The target is a DsbA family protein from an unclassified Streptomyces, possibly a single domain of it.

Target sequence: MTPPAPPVVLEVWCELQCPDCRTALADLRALRARYGDALDIQLRHFPLEKHKHALAAAEAYEEAYAQGSGWPYAEAVLDRVEELARRGQPVLVEVARELDLDADEVDTALIDGRHLLVVDSDQAEGRAIGVTGTPTYVIAGTLLDGSKNQDGLRERIEEIADRLLAPKEDPMA

Starting binder sequence: MRELSDRELERLRRFFRSLYARLSKAVSSQPITRREKRQAVREAHEEHRPARLALRAFFRAQRRGGSDEELARILRRYLRI

A model of the two together, with the target as the first chain:
């Protein structure tokens, strides 16, 4: 039995107080619907210094991810991005509760720094590869900066993903 | 229900984050994966597990109208306040 081909990885460098990352959700949902498990959409942290609650939101995301709810948590926080900007950390805890996660553990994670190494490491890596704003996509070594204009980026991602997922010359065909 | 002051919160953050600073320096010189970094952080934070569990219990009690004695126990045991 031949093992299944590994999924194509799409990295999304983003942060959860970013309105442009909220705008990107429509494209991410469309990509998820089109490719299913063949496209592994991974959230990579790039908290912008101008957004006061972006670091805390990244920490809360990592705790939600550890509890089994990565993108659902991120999307729920982004759907409330203006409220997060105004109210801060209580929104992060409320979203966790609404998703039936352990919100007390989210509260604790925002104080004890357990996830900071991963978040800071992502941010440093993003800077090193040329990420300067959010959202920025990386797929097959191609960096697609959506921080200023997202037009056409989903189509470009689809073009790359389709090429990588196309069957190689099949000896049985 | 007693609330943590900004000063108490900052002391708690410094207490827990001192481990992060030491770990980050030790790990940053090594070419390890993101998953390995997550594992290393989890292992290092286990030495603070009793304090983390008490802090979690404090937030749960605060949300549900619990007693001030749980906070006093946390502060006395782990932060010498």
């Amino acid at each position: 039995m031949t093992p299944p081909a590994p999924p194509v990885v799409l990295e999304v460098w983003c942060e959860l107080q970013c309105p442009d990352c909220r705008t990107a959700l429509a494209d991410l949902r469309a990509l998820r619907a089109r490719y299913g498990d063949a496209l592994d959409i991974q959230l990579r942290h790039f908290p912008l210094e101008k957004h006061k609650h972006a670091l805390a939101a990244a920490e809360a995301y990592e705790e939600a991810y550890a509890q089994g709810s990565g993108w659902p948590y991120a999307e729920a926080v982004l759907d409330r991005v203006e409220e997060l900007a105004r109210r801060g950390q209580p929104v992060l805890v409320e979203v966790a509760r609404e998703l039936d996660l352990d919100a007390d553990e989210v509260d604790t994670a925002l104080i004890d720094g357990r996830h900071l190494l991963v978040v800071d490491s992502d941010q440093a890596e993003g800077r090193a590869i040329g990420v300067t704003g959010t959202p920025t996509y990386v797929i097959a070594g191609t960096l697609l900066d959506g921080s200023k204009n997202q037009d056409g980026l989903r189509e470009r991602i689809e073009e790359i993903a389709d090429r990588l997922l196309a069957p190689k010359e099949d000896p049985m065909a | 229900m007693r609330e943590l002051s900004d000063r108490e919160l900052e002391r708690l953050r410094r207490f827990f984050r001192s481990l992060y600073a030491r770990l980050s320096k030790a790990v940053s010189s090594q070419p390890i994966t993101r998953r390995e970094k997550r594992q290393a952080v989890r292992e290092a934070h286990e030495e603070h597990r009793p304090a983390r569990l008490a802090l979690r219990a404090f937030f749960r009690a605060q949300r549900r109208g619990g007693s001030d004695e749980e906070l006093a126990r946390i502060l006395r045991r782990y932060l010498r306040i």

All structures and binding effects here are model predictions, and experiments might show something different.

## Mutant 1: positions 16 and 38

Pairing p.Phe16Leu in the binder's helix 1 with p.Arg38Met in helix 2 is predicted to weaken binding. The swaps remove an aromatic ring and a positive charge, but neither this mutant nor the starting binder docks reliably, so contacts cannot explain the result. The starting sequence remains the working design.

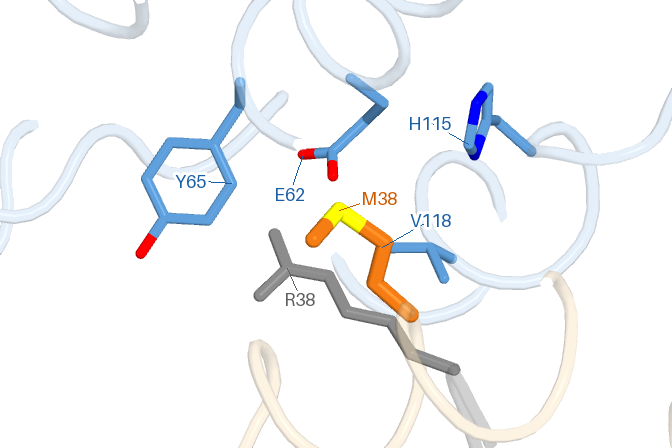
The p.Arg38Met swap, with the old side chain gray, the new one orange, and target Glu62, Tyr65, His115 and Val118 blue. Each close-up shows one of several predicted models, with close polar atoms joined by dashes; the text counts only contacts that most of the models share.

## Mutant 2: positions 2 and 55

With p.Arg2Leu in the N-terminal loop and p.Leu55Met in helix 3, predicted affinity is essentially unchanged. Methionine keeps position 55 hydrophobic, while position 2 loses its charge. The binder's placement is still uncertain, and neither swap is kept.

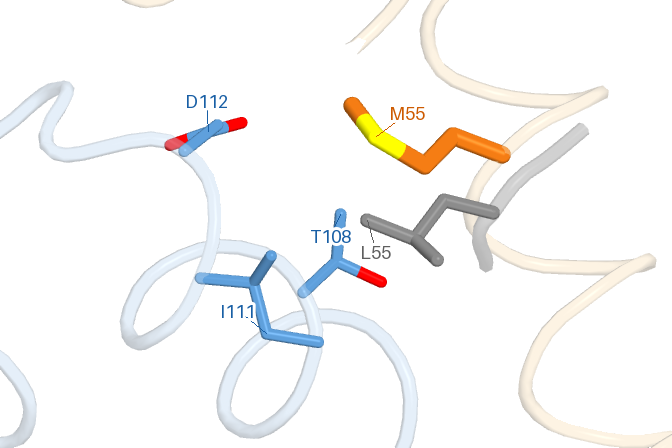
The p.Leu55Met swap with target Thr108, Ile111 and Asp112.

## Mutant 3: positions 23 and 52

The swaps p.Leu23Asn in helix 1 and p.Arg52Lys in helix 3 are expected to reduce affinity. Asparagine is polar and favors helices less than leucine, which may matter, but there is no dependable complex in which to check. Both are dropped.

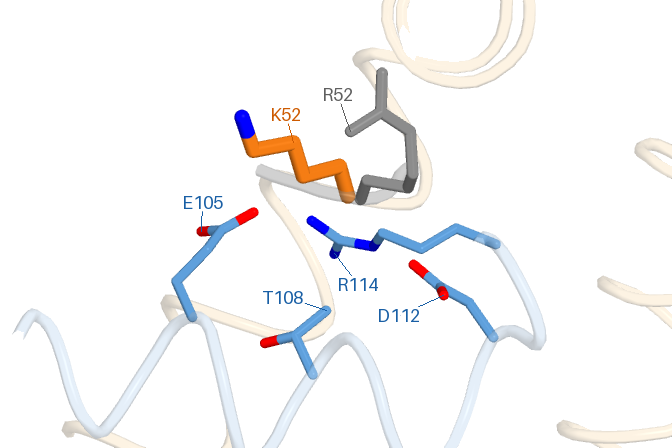
The p.Arg52Lys swap with target Glu105, Thr108, Asp112 and Arg114.

## Mutant 4: positions 38 and 56

Combining p.Arg38Leu in helix 2 with p.Arg56His in helix 3 is predicted to weaken binding. Losing positive charge could be costly against an acidic target, although the unsettled docking leaves this a guess. The working design stays.

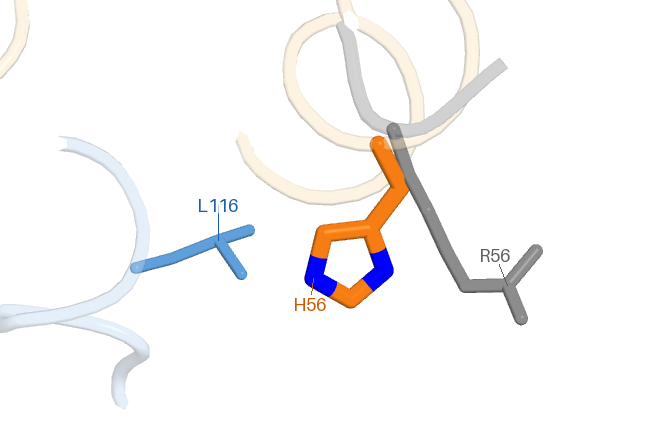
The p.Arg56His swap with target Leu116, the old binder overlaid on the new pose.

## Mutant 5: positions 16 and 34

This mutant carries p.Phe16Tyr in helix 1 and p.Arg34Thr in helix 2, and is expected to have reduced affinity. One swap adds a hydroxyl; the other trades a long, charged side chain for a short, branched one. No trustworthy contacts separate their effects, and both are discarded.

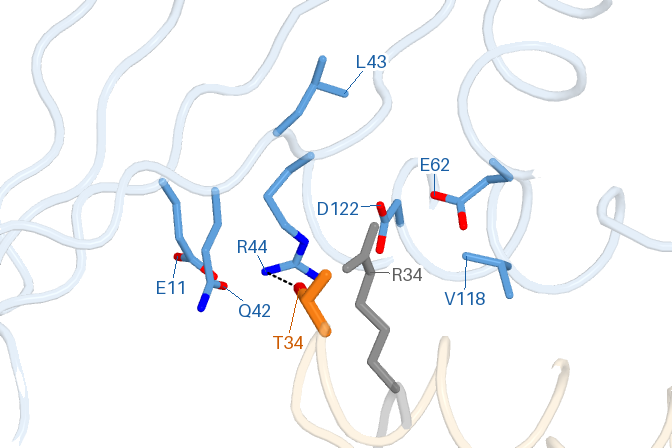
The p.Arg34Thr swap with target residues including Arg44, Glu62, Val118 and Asp122.

## Mutant 6: positions 55 and 60

Two helix 3 swaps, p.Leu55Phe and p.Arg60Val, are predicted to weaken binding. They add bulk at one position and remove charge at the other. With the binding mode unresolved, the cause is unknown, and neither is retained.

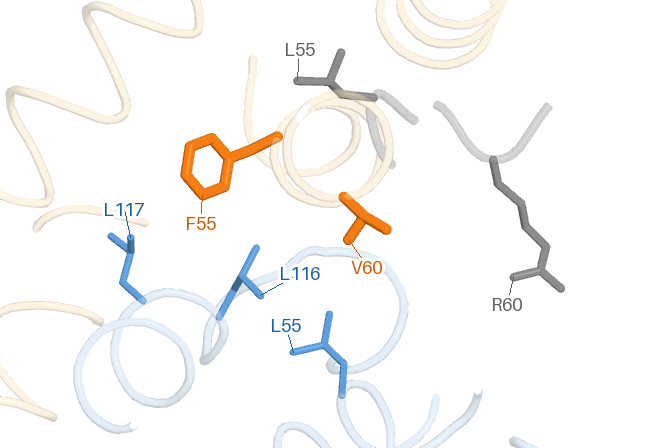
The p.Leu55Phe and p.Arg60Val swaps with the target's Leu55, Leu116 and Leu117, the old binder overlaid on the new pose.

## Mutant 7: positions 17 and 20

In helix 1, p.Arg17Phe and p.Tyr20Leu together are expected to reduce affinity. The helix becomes more hydrophobic and loses hydrogen-bonding groups, yet the binder still finds no clear seat on the target. The starting sequence stands.

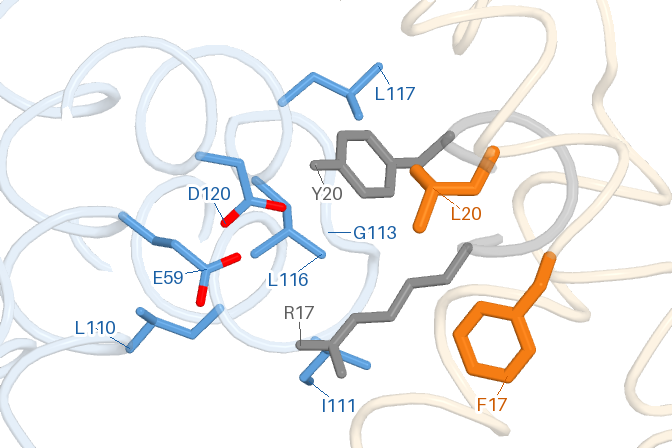
The p.Tyr20Leu and p.Arg17Phe swaps with target residues including Ile111, Leu116, Leu117 and Asp120.

## Mutant 8: positions 24 and 34

The swaps p.Ser24Arg in helix 1 and p.Arg34Lys in helix 2 are predicted to strengthen binding greatly. A well-defined complex now appears. Binder Arg24 forms a salt bridge with target Asp120, and binder Lys34 forms one with target Asp122, despite lying near the target's positively charged Arg44.

Arginine supplies reach and charge that serine lacks, and lysine may fit more easily than arginine beside target Arg44. Either swap could be responsible, and both enter the working design.

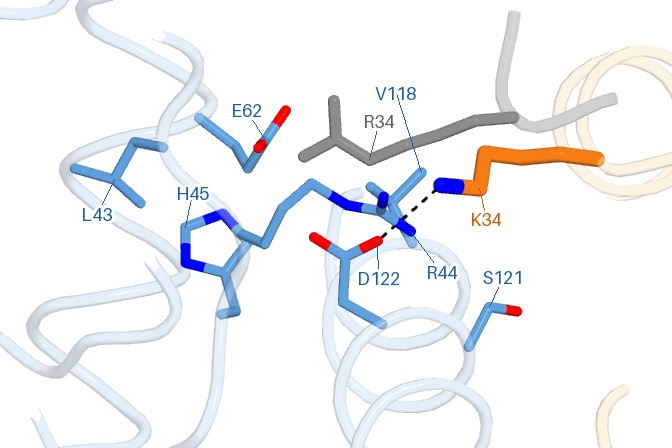
The p.Arg34Lys swap with target residues including Arg44, Val118, Ser121 and Asp122.

## Mutant 9: positions 4 and 42

Adding p.Leu4Glu in helix 1 and p.Arg42Ala in helix 2 is expected to enhance affinity. Neither position has a lasting contact with the target before or after, although binder Arg56 gains a backbone hydrogen bond to target Thr108. The benefit may be indirect, perhaps through helix stability, which glutamate near a helix's start and alanine within one often support. Both swaps are carried forward.

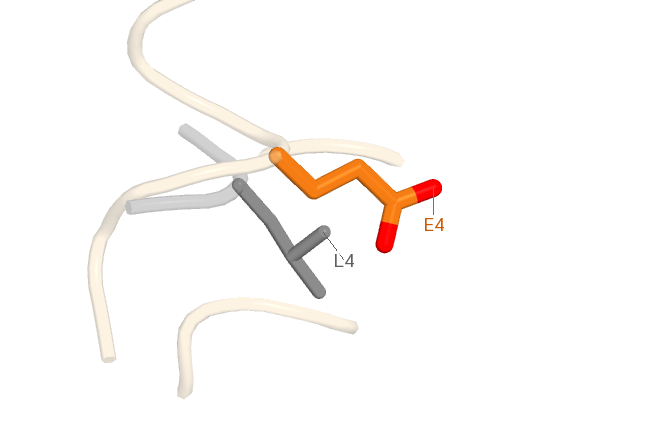
The p.Leu4Glu swap, with no target residue near enough to draw.

## Mutant 10: positions 20 and 55

Together, p.Tyr20Phe in helix 1 and p.Leu55Met in helix 3 are predicted to weaken binding. Binder Tyr20 rests against target Leu116 and Leu117 and hydrogen-bonds to Asp120. Phenylalanine, lacking the hydroxyl, shifts to target Asp112, Gly113 and Arg114. Binder Met55 meets target Thr108 and Ile111 just as leucine does.

Other contacts rearrange, with binder Leu9 leaving target Ile111 and binder Leu23 reaching target Leu117. The lost hydroxyl is the likelier cause, though it is not tested alone. The working design keeps Tyr20 and Leu55.

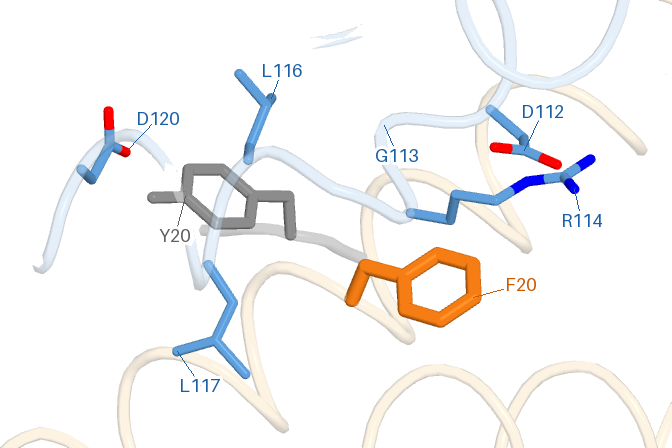
The p.Tyr20Phe swap with target Asp112, Gly113, Arg114, Leu116, Leu117 and Asp120.

## Mutant 11: positions 37 and 56

With p.Lys37Gln in helix 2 and p.Arg56Lys in helix 3, affinity is expected to be enhanced. Binder Gln37 only grazes target Leu117, against which the lysine lies more fully. Binder Lys56 preserves the salt bridges to target Asp102 and Glu105 and the contact with Asp104, but the backbone hydrogen bond to Thr108 is absent.

These contacts do not explain the gain, though a neutral side chain might suit the hydrophobic neighbor of position 37. Both swaps join the working design.

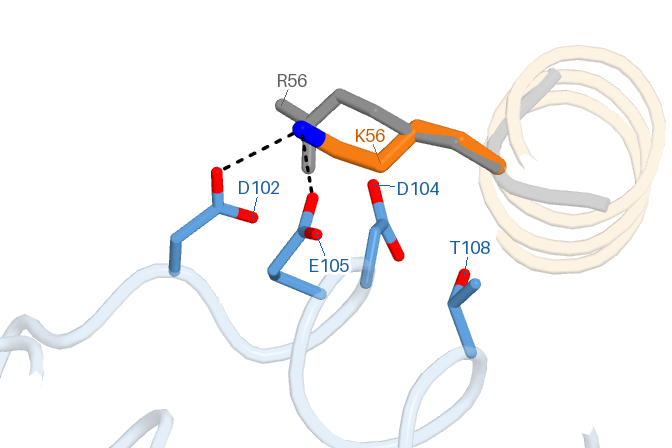
The p.Arg56Lys swap with target Asp102, Asp104, Glu105 and Thr108.

## Mutant 12: positions 32 and 81

Two loop swaps, p.Ile32Leu and p.Ile81Leu, are predicted to strengthen binding. Neither position engages the target steadily with either side chain. Elsewhere, binder Val27 and Gln37 settle against target Leu117, and binder Lys34 switches from target Glu125 back to Asp122. Binder His45 loses a hydrogen bond to the backbone of target Asp112.

The change in side-chain branching may subtly reposition the helices. The working design takes both leucines.

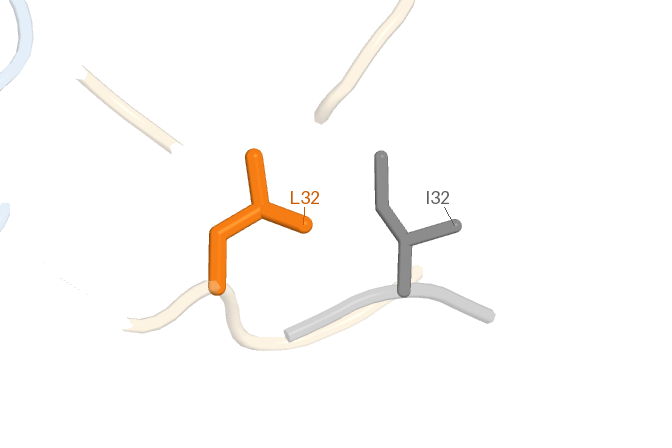
The p.Ile32Leu swap, with the old binder overlaid on the new pose and no target residue near enough to draw.

## Mutant 13: positions 60 and 63

In helix 3, p.Arg60Lys and p.Arg63Lys are expected to reduce affinity sharply. Both binder arginines form salt bridges with target Asp104. Lys63 keeps its bridge and no longer lies close to target Arg97, whereas Lys60 hardly reaches Asp104.

Arginine's broad guanidinium group can hold a carboxylate in ways that lysine's amine cannot, which may matter at either position. Both swaps are rejected.

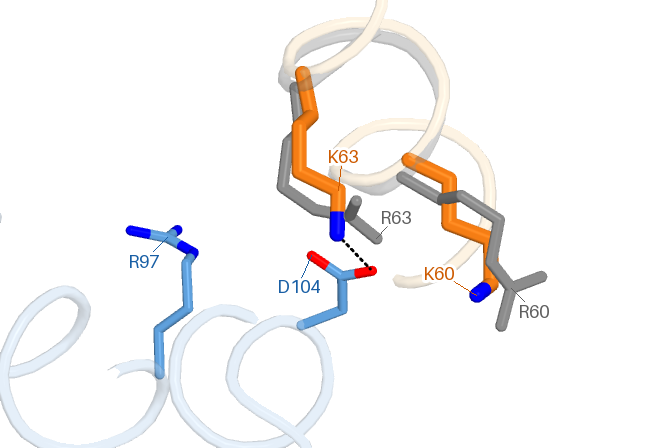
The p.Arg60Lys and p.Arg63Lys swaps with target Arg97 and Asp104.

## Mutant 14: positions 63 and 75

Pairing p.Arg63Lys in helix 3 with p.Leu75Ala in helix 4 is predicted to weaken binding greatly. Binder Lys63 again bridges to target Asp104, and position 75 stays off the interface. However, binder Leu9 loses target Ile111, and binder Lys56 loses its contacts with target Asp104 and Thr108.

A second large drop involving Lys63 suggests that arginine matters here, although the small alanine could also loosen the binder's fold. The working design is unchanged.

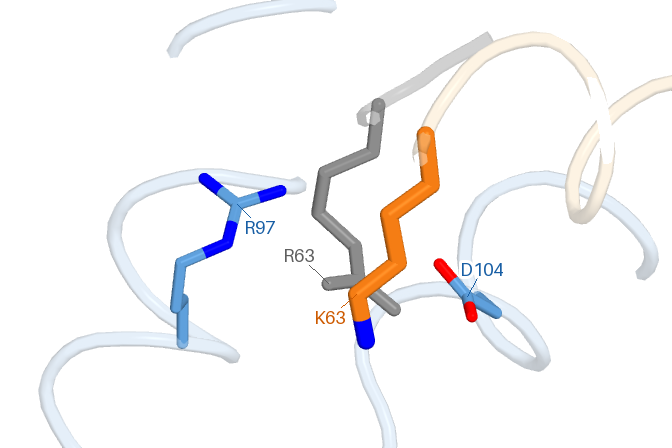
The p.Arg63Lys swap with target Arg97 and Asp104.

## Mutant 15: positions 25 and 59

A large reduction in affinity is expected from p.Lys25Glu in helix 1 with p.Phe59Val in helix 3. Binder Phe59 covers target Asp107, Thr108 and Ile111, but the smaller valine misses Thr108. Binder Tyr20 also leaves target Leu116, Leu117 and Asp120 for Asp112, Gly113 and Arg114.

Losing the ring plausibly unsettles the interface. Position 25 makes no persistent contact, but its charge reversal could also count against an acidic surface. Neither swap is adopted.

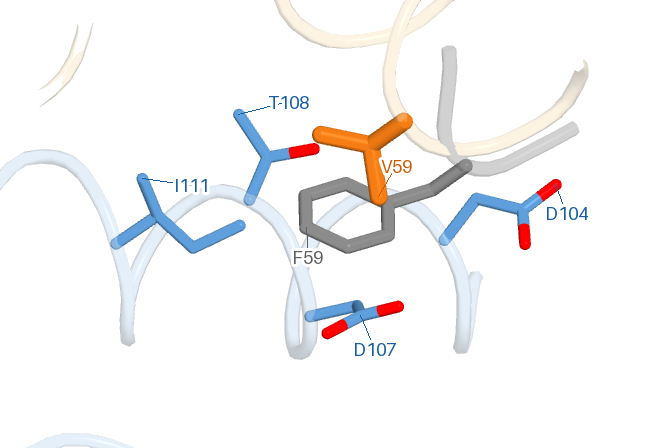
The p.Phe59Val swap with target Asp104, Asp107, Thr108 and Ile111.

## Mutant 16: positions 36 and 60

The swaps p.Glu36Gln in helix 2 and p.Arg60Lys in helix 3 leave predicted binding about the same. Position 36 has no stable target partner in either form, and binder Lys60 again gives up the salt bridge to target Asp104. Unless Gln36 compensates, that bridge appears dispensable, pointing to position 63 as the main problem in mutant 13. The working design is retained.

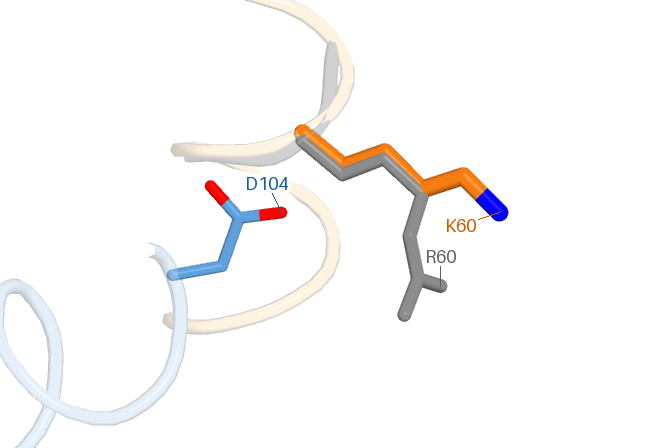
The p.Arg60Lys swap with target Asp104.

## The resulting design

Mutant 12 is the best design overall, combining the swaps of mutants 8, 9, 11 and 12. It is predicted to bind much more strongly than the starting binder, through a confidently modelled interface.

Final sequence: MREESDRELERLRRFFRSLYARLRKAVSSQPLTKREQRQAVAEAHEEHRPARLALKAFFRAQRRGGSDEELARILRRYLRL

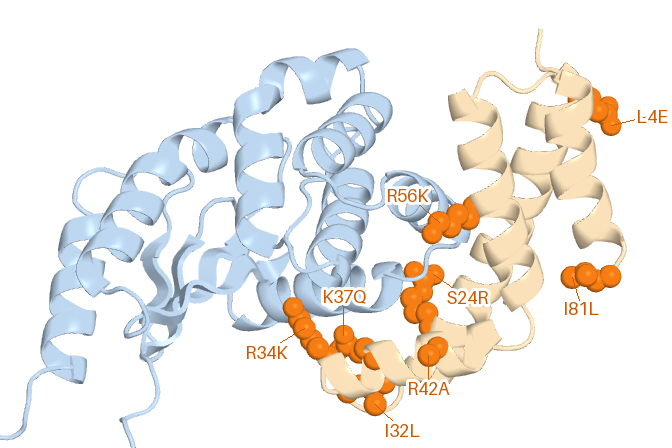
The final complex, with the target pale blue, the binder pale orange and side chains that differ from the start as orange spheres.

## What the target wants

The predictions favor positive side chains facing the target's acidic residues. Binder Arg24 pairs with target Asp120, Lys34 with Asp122, Arg38 with Glu62, Arg52 with Asp112, and Lys56 with Asp102 and Glu105. Binder Arg60 and Arg63 share target Asp104, where position 63 seems to need arginine and position 60 appears to tolerate lysine.

Among these charges, the models favor covering two hydrophobic patches. Binder Leu9, Leu55 and Phe59 gather around target Ile111, with a large ring apparently preferred at 59. Binder Tyr20, Val27, Gln37 and Val41 surround target Leu117, while Tyr20 hydrogen-bonds to target Asp120 and Gln37 to target Ser121.

The predictions argue against removing the hydroxyl at binder position 20, shrinking position 59 or placing lysine at 63, though each inference rests on paired swaps. They also favor attention to residues outside the interface, since swaps there can shift how the contacting side chains meet the target.